The target is an HTH araC/xylS-type domain-containing protein from Chitinophagaceae.

Target sequence, possibly a single domain: MKKYICTAADRKKIIKAKDILDAEFNKPFSLNRLARKTGMNPTKLCELFKETQLFTPYEFLIELRAEEAIELLLKTKLRIYEIARKCGYATTEPFSKMYKRHTGMAPSKWRKLQLSAPKGTYPLIMKPLLPARYRNI

Starting nanobody sequence: QVQLQESGGGLVQAGGSLRLSCAASAAISNFFVVGWYRQAPGKERAAAAAASIRGRTYAADSVKGRFTISRDNAKNTVYLQMNSLKPEDTAVYYCAAFPGLFTGPEYWGQGTQVTVSS

Predicted starting complex, target first:
């Protein structure tokens, strides 16, 4: 696959892509739609986004959803299915799978452990619950 | 390779304040989490404070209300404002960066010494 050189104009488009992903994190993902909105070829967007942001656009979206899920799990009494919908998942199962892949445990178990920990700490976020590391280049 | 460089450490009396800075060789907006860890003599390195890319902040109970983390993307710098310092805050403070929320801290600075005297 061809390497692209990231120009100043490309950086502006990557920033726009990040803003769109942040604003629409709870909506269905489409690389082609994101590319059209930023005025960048989808393949180039994906490669330069990964090079500059350390994630593909989809991986970045998943991190945003995970961050929102963590806030809702800690700060609200919403049921898991309600949190899943707020994070862009139509049903609980795909949300729980994403959450478990990234944190090592299901959302309900994760919340229960946090409620038993000293308040104001986030030991699981600050200590790695690492999935298998994936190749980036 | 990402490099992180801490500054602002030193000797301060109990009750005093210090502001730590961490300059990054890559844009800090590229990291989902930036944070500060500390290691007191004879103890494990532990998280003190962290900030997410979306601006949410986290702090260990032992520093909550006293330490404030912030990031300045324009200056490519992360700050730790430390107020009401206590002798138990004496430690080497490390800046760390997480590529993703759950990757853990992949990049570390070399550390800066903070010493709080009675």
């Amino acid at each position: 696959m061809k390497k692209y050189i990231c120009t100043a104009a490309d950086r502006k488009k990557i920033i726009k892509a990040k803003d769109i992903l942040d604003a629409e994190f709870n909506k269905p993902f489409s690389l082609n739609r994101l590319a059209r909105k930023t005025g960048m070829n989808p393949t180039k967007l994906c490669e330069l986004f990964k090079e500059t942001q350390l994630f593909t656009p989809y991986e970045f979206l998943i991190e945003l959803r995970a961050e929102e899920a963590i806030e809702l799990l800690l700060k609200t009494k919403l049921r898991i299915y309600e949190i899943a919908r707020k994070c862009g998942y139509a049903t609980t199962e795909p949300f729980s799978k994403m959450y478990k892949r990234h944190t090592g445990m299901a959302p309900s178990k994760w919340r229960k452990l946090q409620l038993s920990a000293p308040k104001g700490t986030y030991p699981l976020i600050m200590k790695p619950l690492l999935p298998a590391r994936y190749r980036n280049i | 390779q990402v490099q992180l460089q801490e500054s602002g450490g030193g000797l301060v009396q109990a009750g005093g304040s210090l502001r730590l800075s961490c300059a990054a060789s890559a844009a800090i907006s590229n990291f989902f989490v930036v944070g500060w860890y500390r290691q007191a003599p004879g103890k494990e390195r532990a998280a003190a404070a962290a900030a997410s890319i979306r601006g949410r902040t986290y702090a260990a109970d032992s520093v909550k209300g006293r330490f404030t983390i912030s990031r300045d993307n324009a200056k490519n710098t992360v700050y730790l404002q430390m107020n009401s310092l206590k002798p138990e805050d004496t430690a080497v403070y490390y800046c760390a960066a997480f590529p993703g929320l759950f990757t853990g801290p992949e990049y570390w600075g070399q550390g800066t010494q903070v010493t709080v005297s009675s």

All structures here are computed, not measured, as is every judgment that a mutation strengthens, weakens or preserves binding.

## Variant 1: Y58->D

In the starting binder, Y58 of CDR2 rests against target Y122 and I125. Benchmarked against that design, the Y58->D variant ranks higher for predicted binding and becomes the current lead. The aspartate only grazes target L124, and the binder shifts. The gain may come from this repositioning, since no new contact explains it.

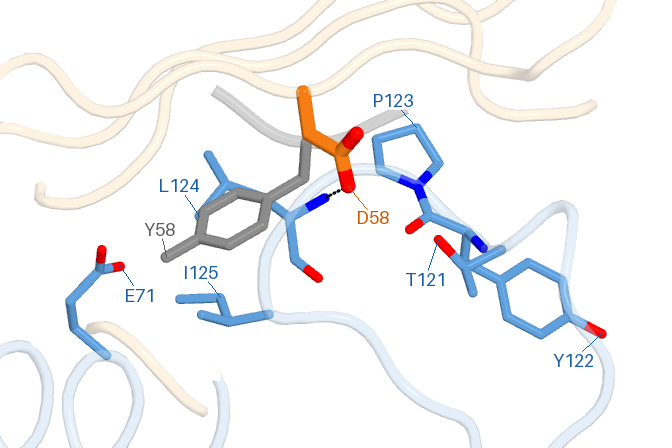
Y58->D near target Y122, L124 and I125, with the old side chain gray, the new one orange and target residues blue. Dashes in these pictures mark polar contacts in a single prediction; the text follows the consensus of the predictions, so the two can differ.

## Variant 2: F32->N

Binder F32, in CDR1, lies against target F55, F60, E63 and L64. If F32->N is made, the binder is predicted to bind worse than the current lead. The asparagine hydrogen-bonds to target E63, and a shifted pose adds contacts with target I125 and M126. These apparently cannot replace an aromatic ring on a largely nonpolar patch.

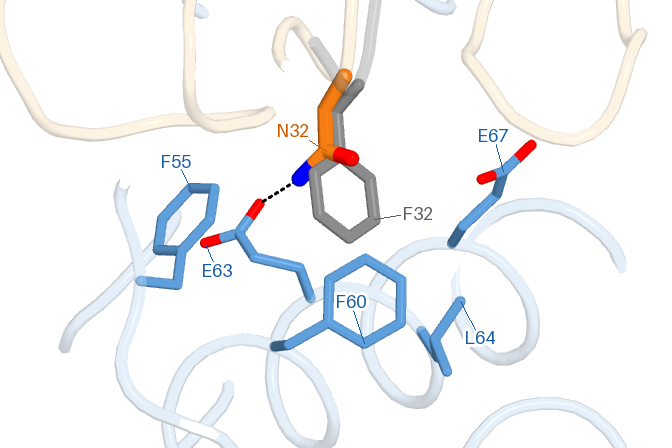
F32->N beside target F55, F60, E63 and L64.

## Variant 3: S29->I/R56->H

Binder S29, in CDR1, makes a backbone hydrogen bond to target K18, while R56 in CDR2 forms salt bridges with target E67, E68 and E71. The binder bearing S29->I/R56->H outperforms the current lead in the predictions, and both mutations are carried forward.

H56 touches only target E71, and I29 has no stable partner. The pose changes: binder N30 trades its hydrogen bond to target Q53 for contact with I15, binder F31 gains target I14 and I15, and binder F32 leaves target F55 and F60. The new nonpolar packing may outweigh the lost salt bridges, but this variant cannot apportion the credit between the mutations.

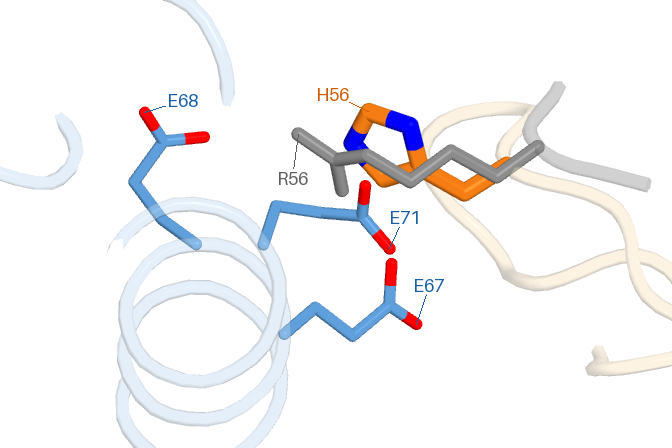
R56->H beside target E67, E68 and E71.

## Variant 4: I29->S

This mutation restores serine at binder position 29, where isoleucine makes no lasting contact. With I29->S, computed binding comes out weaker than for the current lead. The serine brushes target K18, binder F32 returns to target F60, E63 and L64, and binder N30 and F31 lose their hold on the target's I14 and I15 patch. Isoleucine thus seems to help indirectly, perhaps by shaping CDR1.

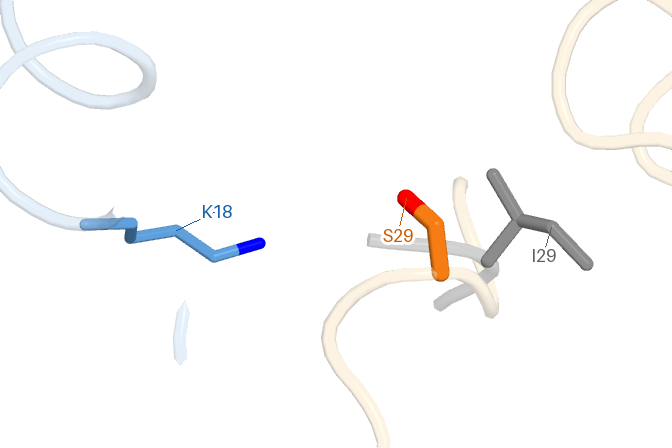
I29->S near target K18.

## Variant 5: F102->L

Binder F102, in CDR3, sits against target I70, H102 and T103. Against the current lead, the F102->L variant ranks lower for predicted binding. Leucine keeps only target T103, suggesting that a smaller nonpolar side chain cannot span the surface the ring covers.

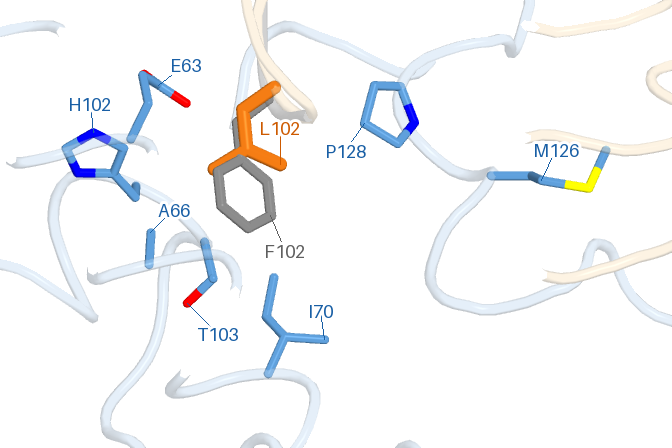
F102->L near target I70, H102 and T103.

## Variant 6: H56->L

Binder H56 leans on target E71. With H56->L in place, the binder is expected to bind worse than the current lead. Leucine contacts target I70 and L124 instead, while binder N30, F31 and I53 each lose an interaction. A purely nonpolar group probably suits this acidic stretch less well and unsettles contacts elsewhere.

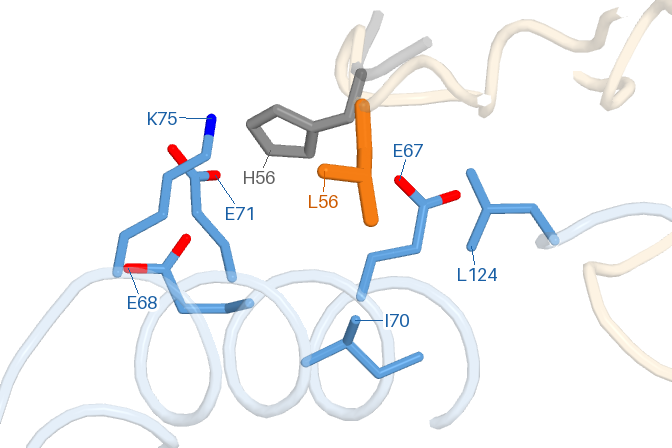
H56->L near target I70, E71 and L124.

## Variant 7: R54->K

Binder R54, in CDR2, forms salt bridges with target D22 and E68, lies along F25, L64 and E67, and makes a backbone hydrogen bond to E67. The binder bearing R54->K falls far below the current lead in predicted binding. No reliable pose emerges. Lysine preserves the charge, so arginine's reach and broad guanidinium group are probably what engage both carboxylates.

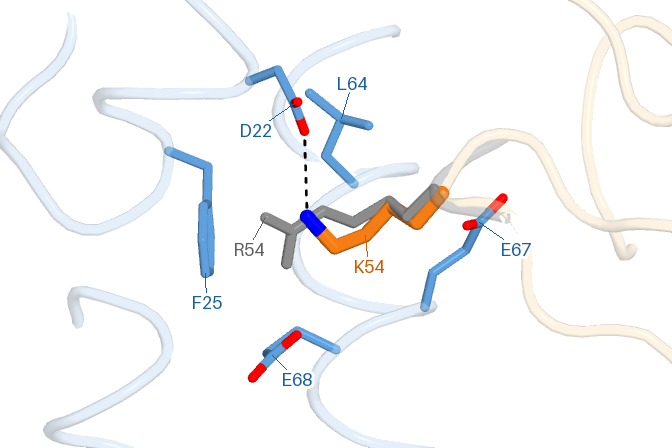
R54->K with target D22, F25, L64, E67 and E68.

## Variant 8: F31->L

Binder F31, in CDR1, nestles among target I14, I15, K18, F49, Q53 and F60, with a backbone hydrogen bond to Q53. With F31->L, modelled binding comes out far weaker than for the current lead. Leucine reaches only target K18 and Q53, the pose shifts, and binder N30 and S52 lose packing. The pocket appears to need the larger, flat ring.

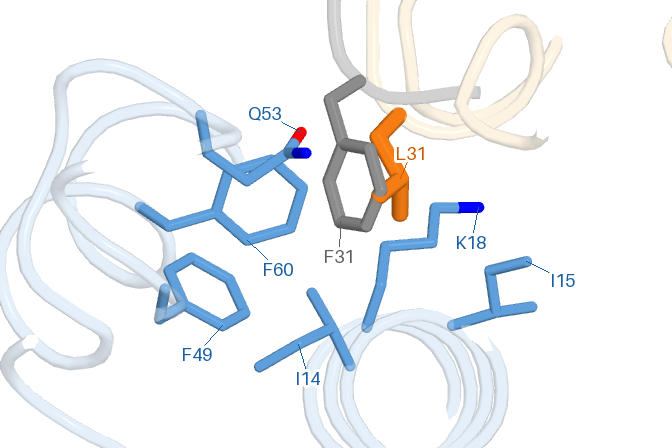
F31->L among target I14, I15, K18, F49, Q53 and F60.

## Variant 9: F102->V/Y107->F

In CDR3, binder F102 covers target I70, H102 and T103, whereas binder Y107 just skims target L54. Benchmarked against the current lead, the F102->V/Y107->F variant ranks lower for computed binding. In an altered pose, valine meets target F55, F107 has no steady partner, and binder F31 and F32 each lose an interaction with target Q53. Losing the ring at 102 is a plausible cause, given variant 5, though Y107->F may contribute.

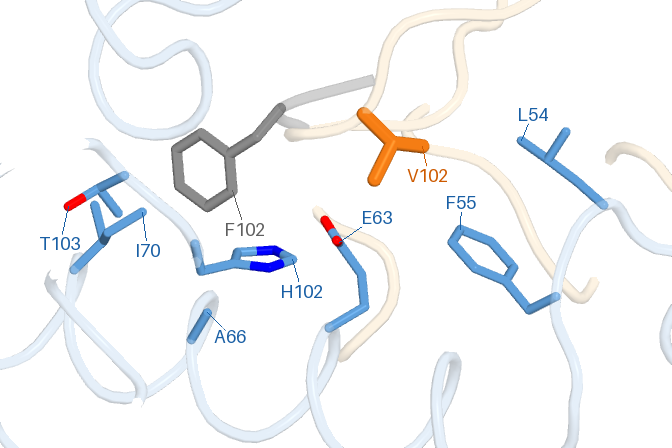
F102->V near target F55, I70, H102 and T103.

## Variant 10: I53->G/L101->I

Binder I53, in CDR2, contacts target F60 and L64 and makes a backbone hydrogen bond to target E67, which L101 of CDR3 also touches. If I53->G/L101->I is made, the binder is predicted to bind far worse than the current lead. It cannot be placed with confidence. Glycine may remove packing and loosen CDR2, or the branching of isoleucine may disturb CDR3; the effects cannot be separated.

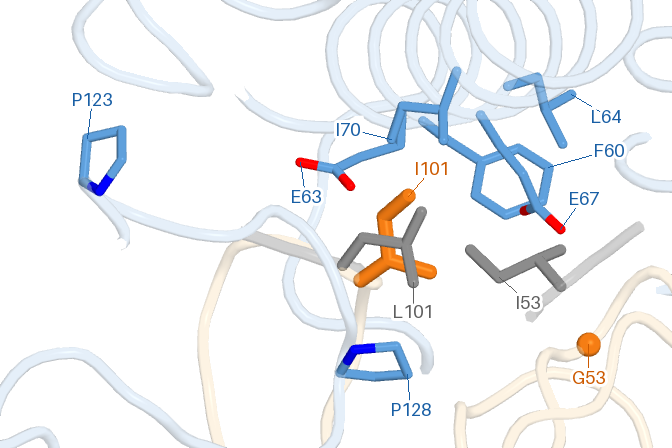
I53->G/L101->I near target F60, L64 and E67.

## Variant 11: R54->Y

Tyrosine replaces binder R54, the link between target D22 and E68. The binder bearing R54->Y underperforms the current lead by a wide predicted margin, with no dependable pose. A neutral ring cannot form salt bridges. Together with the lysine result, this suggests that neither bulk nor charge alone suffices.

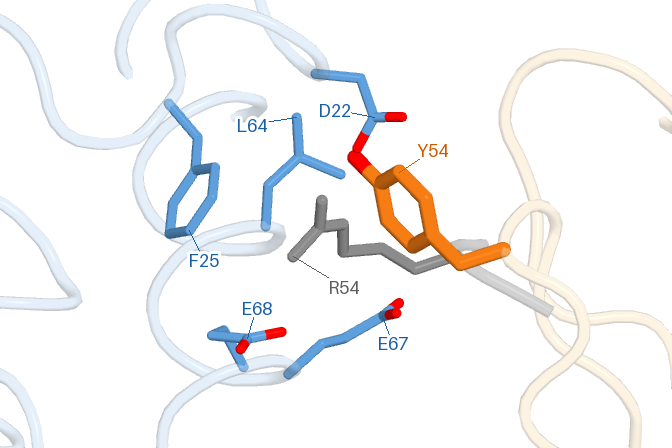
R54->Y laid onto the earlier design's pose, near target D22, F25 and E68.

## Variant 12: F32->Q/F102->L

Binder F32 now rests on target Q53 and L54, and binder F102 on target I70, H102 and T103. With F32->Q/F102->L, predicted binding comes out far weaker than for the current lead, and the binder's placement is uncertain. F102->L alone costs less, so removing the second ring probably compounds the loss.

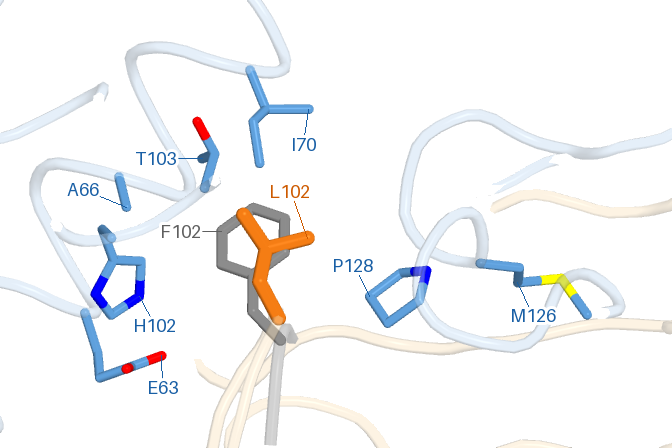
F102->L with target A66, I70, H102 and T103.

## Variant 13: S52->Y

Binder S52, in CDR2, touches target E67 and hydrogen-bonds to it. The S52->Y variant ranks about level with the current lead for predicted binding and is not carried forward. Tyrosine still lies against target E67 but lacks the hydrogen bond; its larger surface may make up the difference.

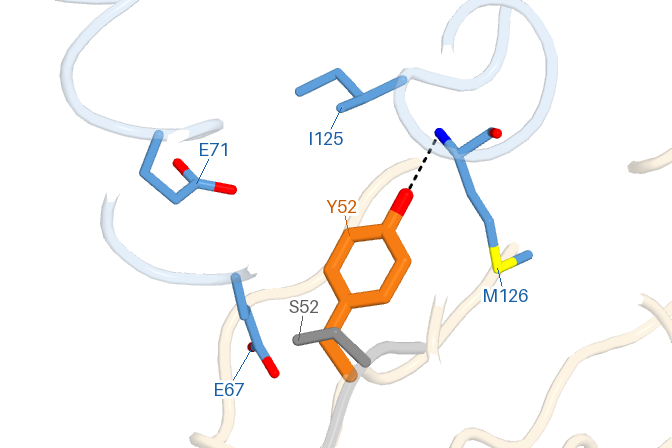
S52->Y near target E67, E71, I125 and M126.

## Variant 14: F31->Q

Glutamine replaces binder F31 in the pocket that includes target I14, I15, F49 and F60. If F31->Q is made, the binder is expected to bind far worse than the current lead. No trustworthy pose is found. A flexible polar amide is presumably a poor match for these nonpolar walls and, like leucine, lacks the ring's shape.

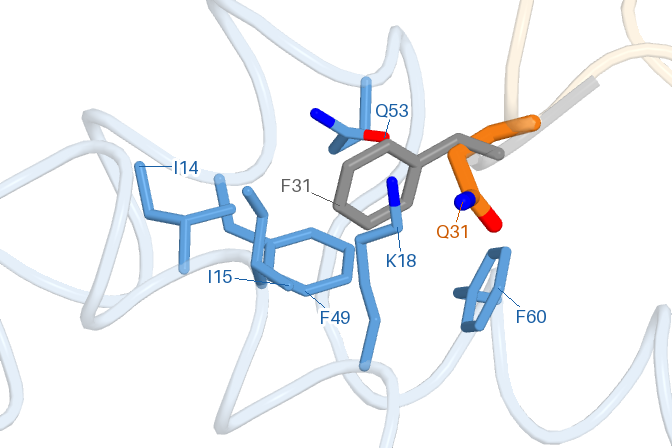
F31->Q among target I14, I15, F49 and F60.

## Variant 15: F32->Q/E106->L

Binder F32 contacts target Q53 and L54, and E106 of CDR3 also meets target L54. The binder bearing F32->Q/E106->L greatly underperforms the current lead in the predictions, and no convincing pose results. Every replacement of F32 so far accompanies a loss, which hints that its ring matters, but E106->L could share the blame.

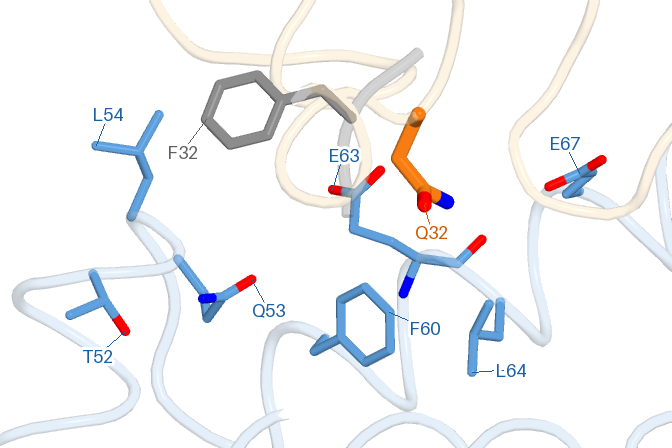
F32->Q near target Q53, L54 and F60.

## Variant 16: H56->K

Lysine replaces binder H56, which lies against target E71. With H56->K, computed binding comes out weaker than for the current lead. Lysine keeps that contact without forming a salt bridge, and binder I53 loses its backbone hydrogen bond to target E67. Histidine's compact shape may count for more here than positive charge.

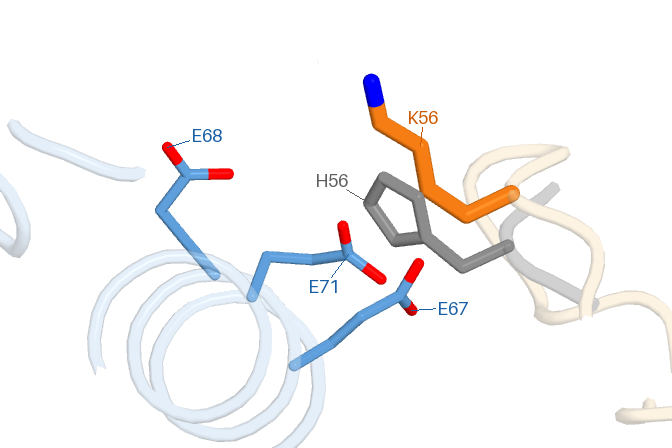
H56->K beside target E67, E68 and E71.

## Variant 17: F98->L

Binder F98, in CDR3, touches target I125 in the starting design but has no persistent partner in the current lead. Benchmarked against that lead, the F98->L variant ranks higher for predicted binding and is kept. Leucine has no persistent partner either, so the contacts leave the gain unexplained.

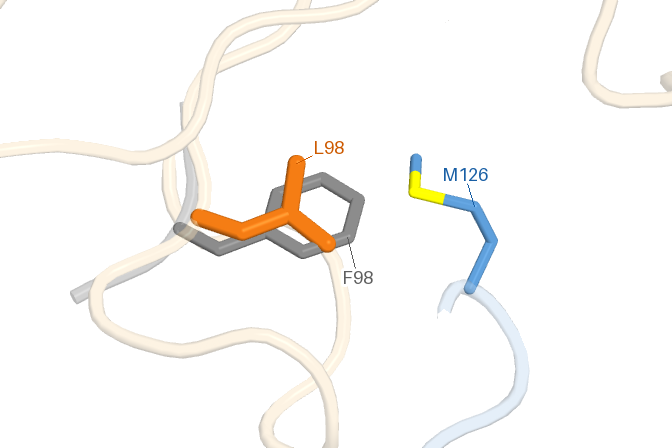
F98->L near target M126.

## What the predictions favor

The best design overall carries S29->I/R56->H/Y58->D/F98->L. It ranks far above the start for predicted binding, and its interface is modelled with moderate confidence.

Final sequence: QVQLQESGGGLVQAGGSLRLSCAASAAIINFFVVGWYRQAPGKERAAAAAASIRGHTDAADSVKGRFTISRDNAKNTVYLQMNSLKPEDTAVYYCAALPGLFTGPEYWGQGTQVTVSS

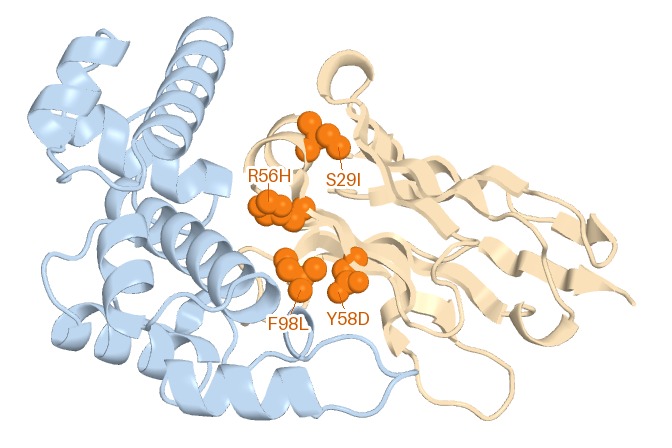
The final complex, with the target pale blue, the binder pale orange and side chains that differ from the start as orange spheres.

The predictions favor two main anchors on the binder: phenylalanine at 31, filling the pocket around target I14, I15, F49 and F60, and arginine at 54, bridging target D22 and E68. Aromatic rings support them at 102, against target I70, H102 and T103, and at 32, against target Q53 and L54. Binder I53 adds nonpolar contact with target F60 and L64, though it is never tested alone.

Around these, binder position 56 does better with histidine than with leucine or lysine, and 52 accepts serine or tyrosine. Binder I29, D58 and L98 are favored despite little direct contact, possibly through loop shape or pose.

The changes to avoid are smaller or polar replacements for the rings at 31, 32 and 102, and the loss of arginine at 54. At the two anchors, even substitutions that preserve charge or hydrophobicity carry a large predicted cost.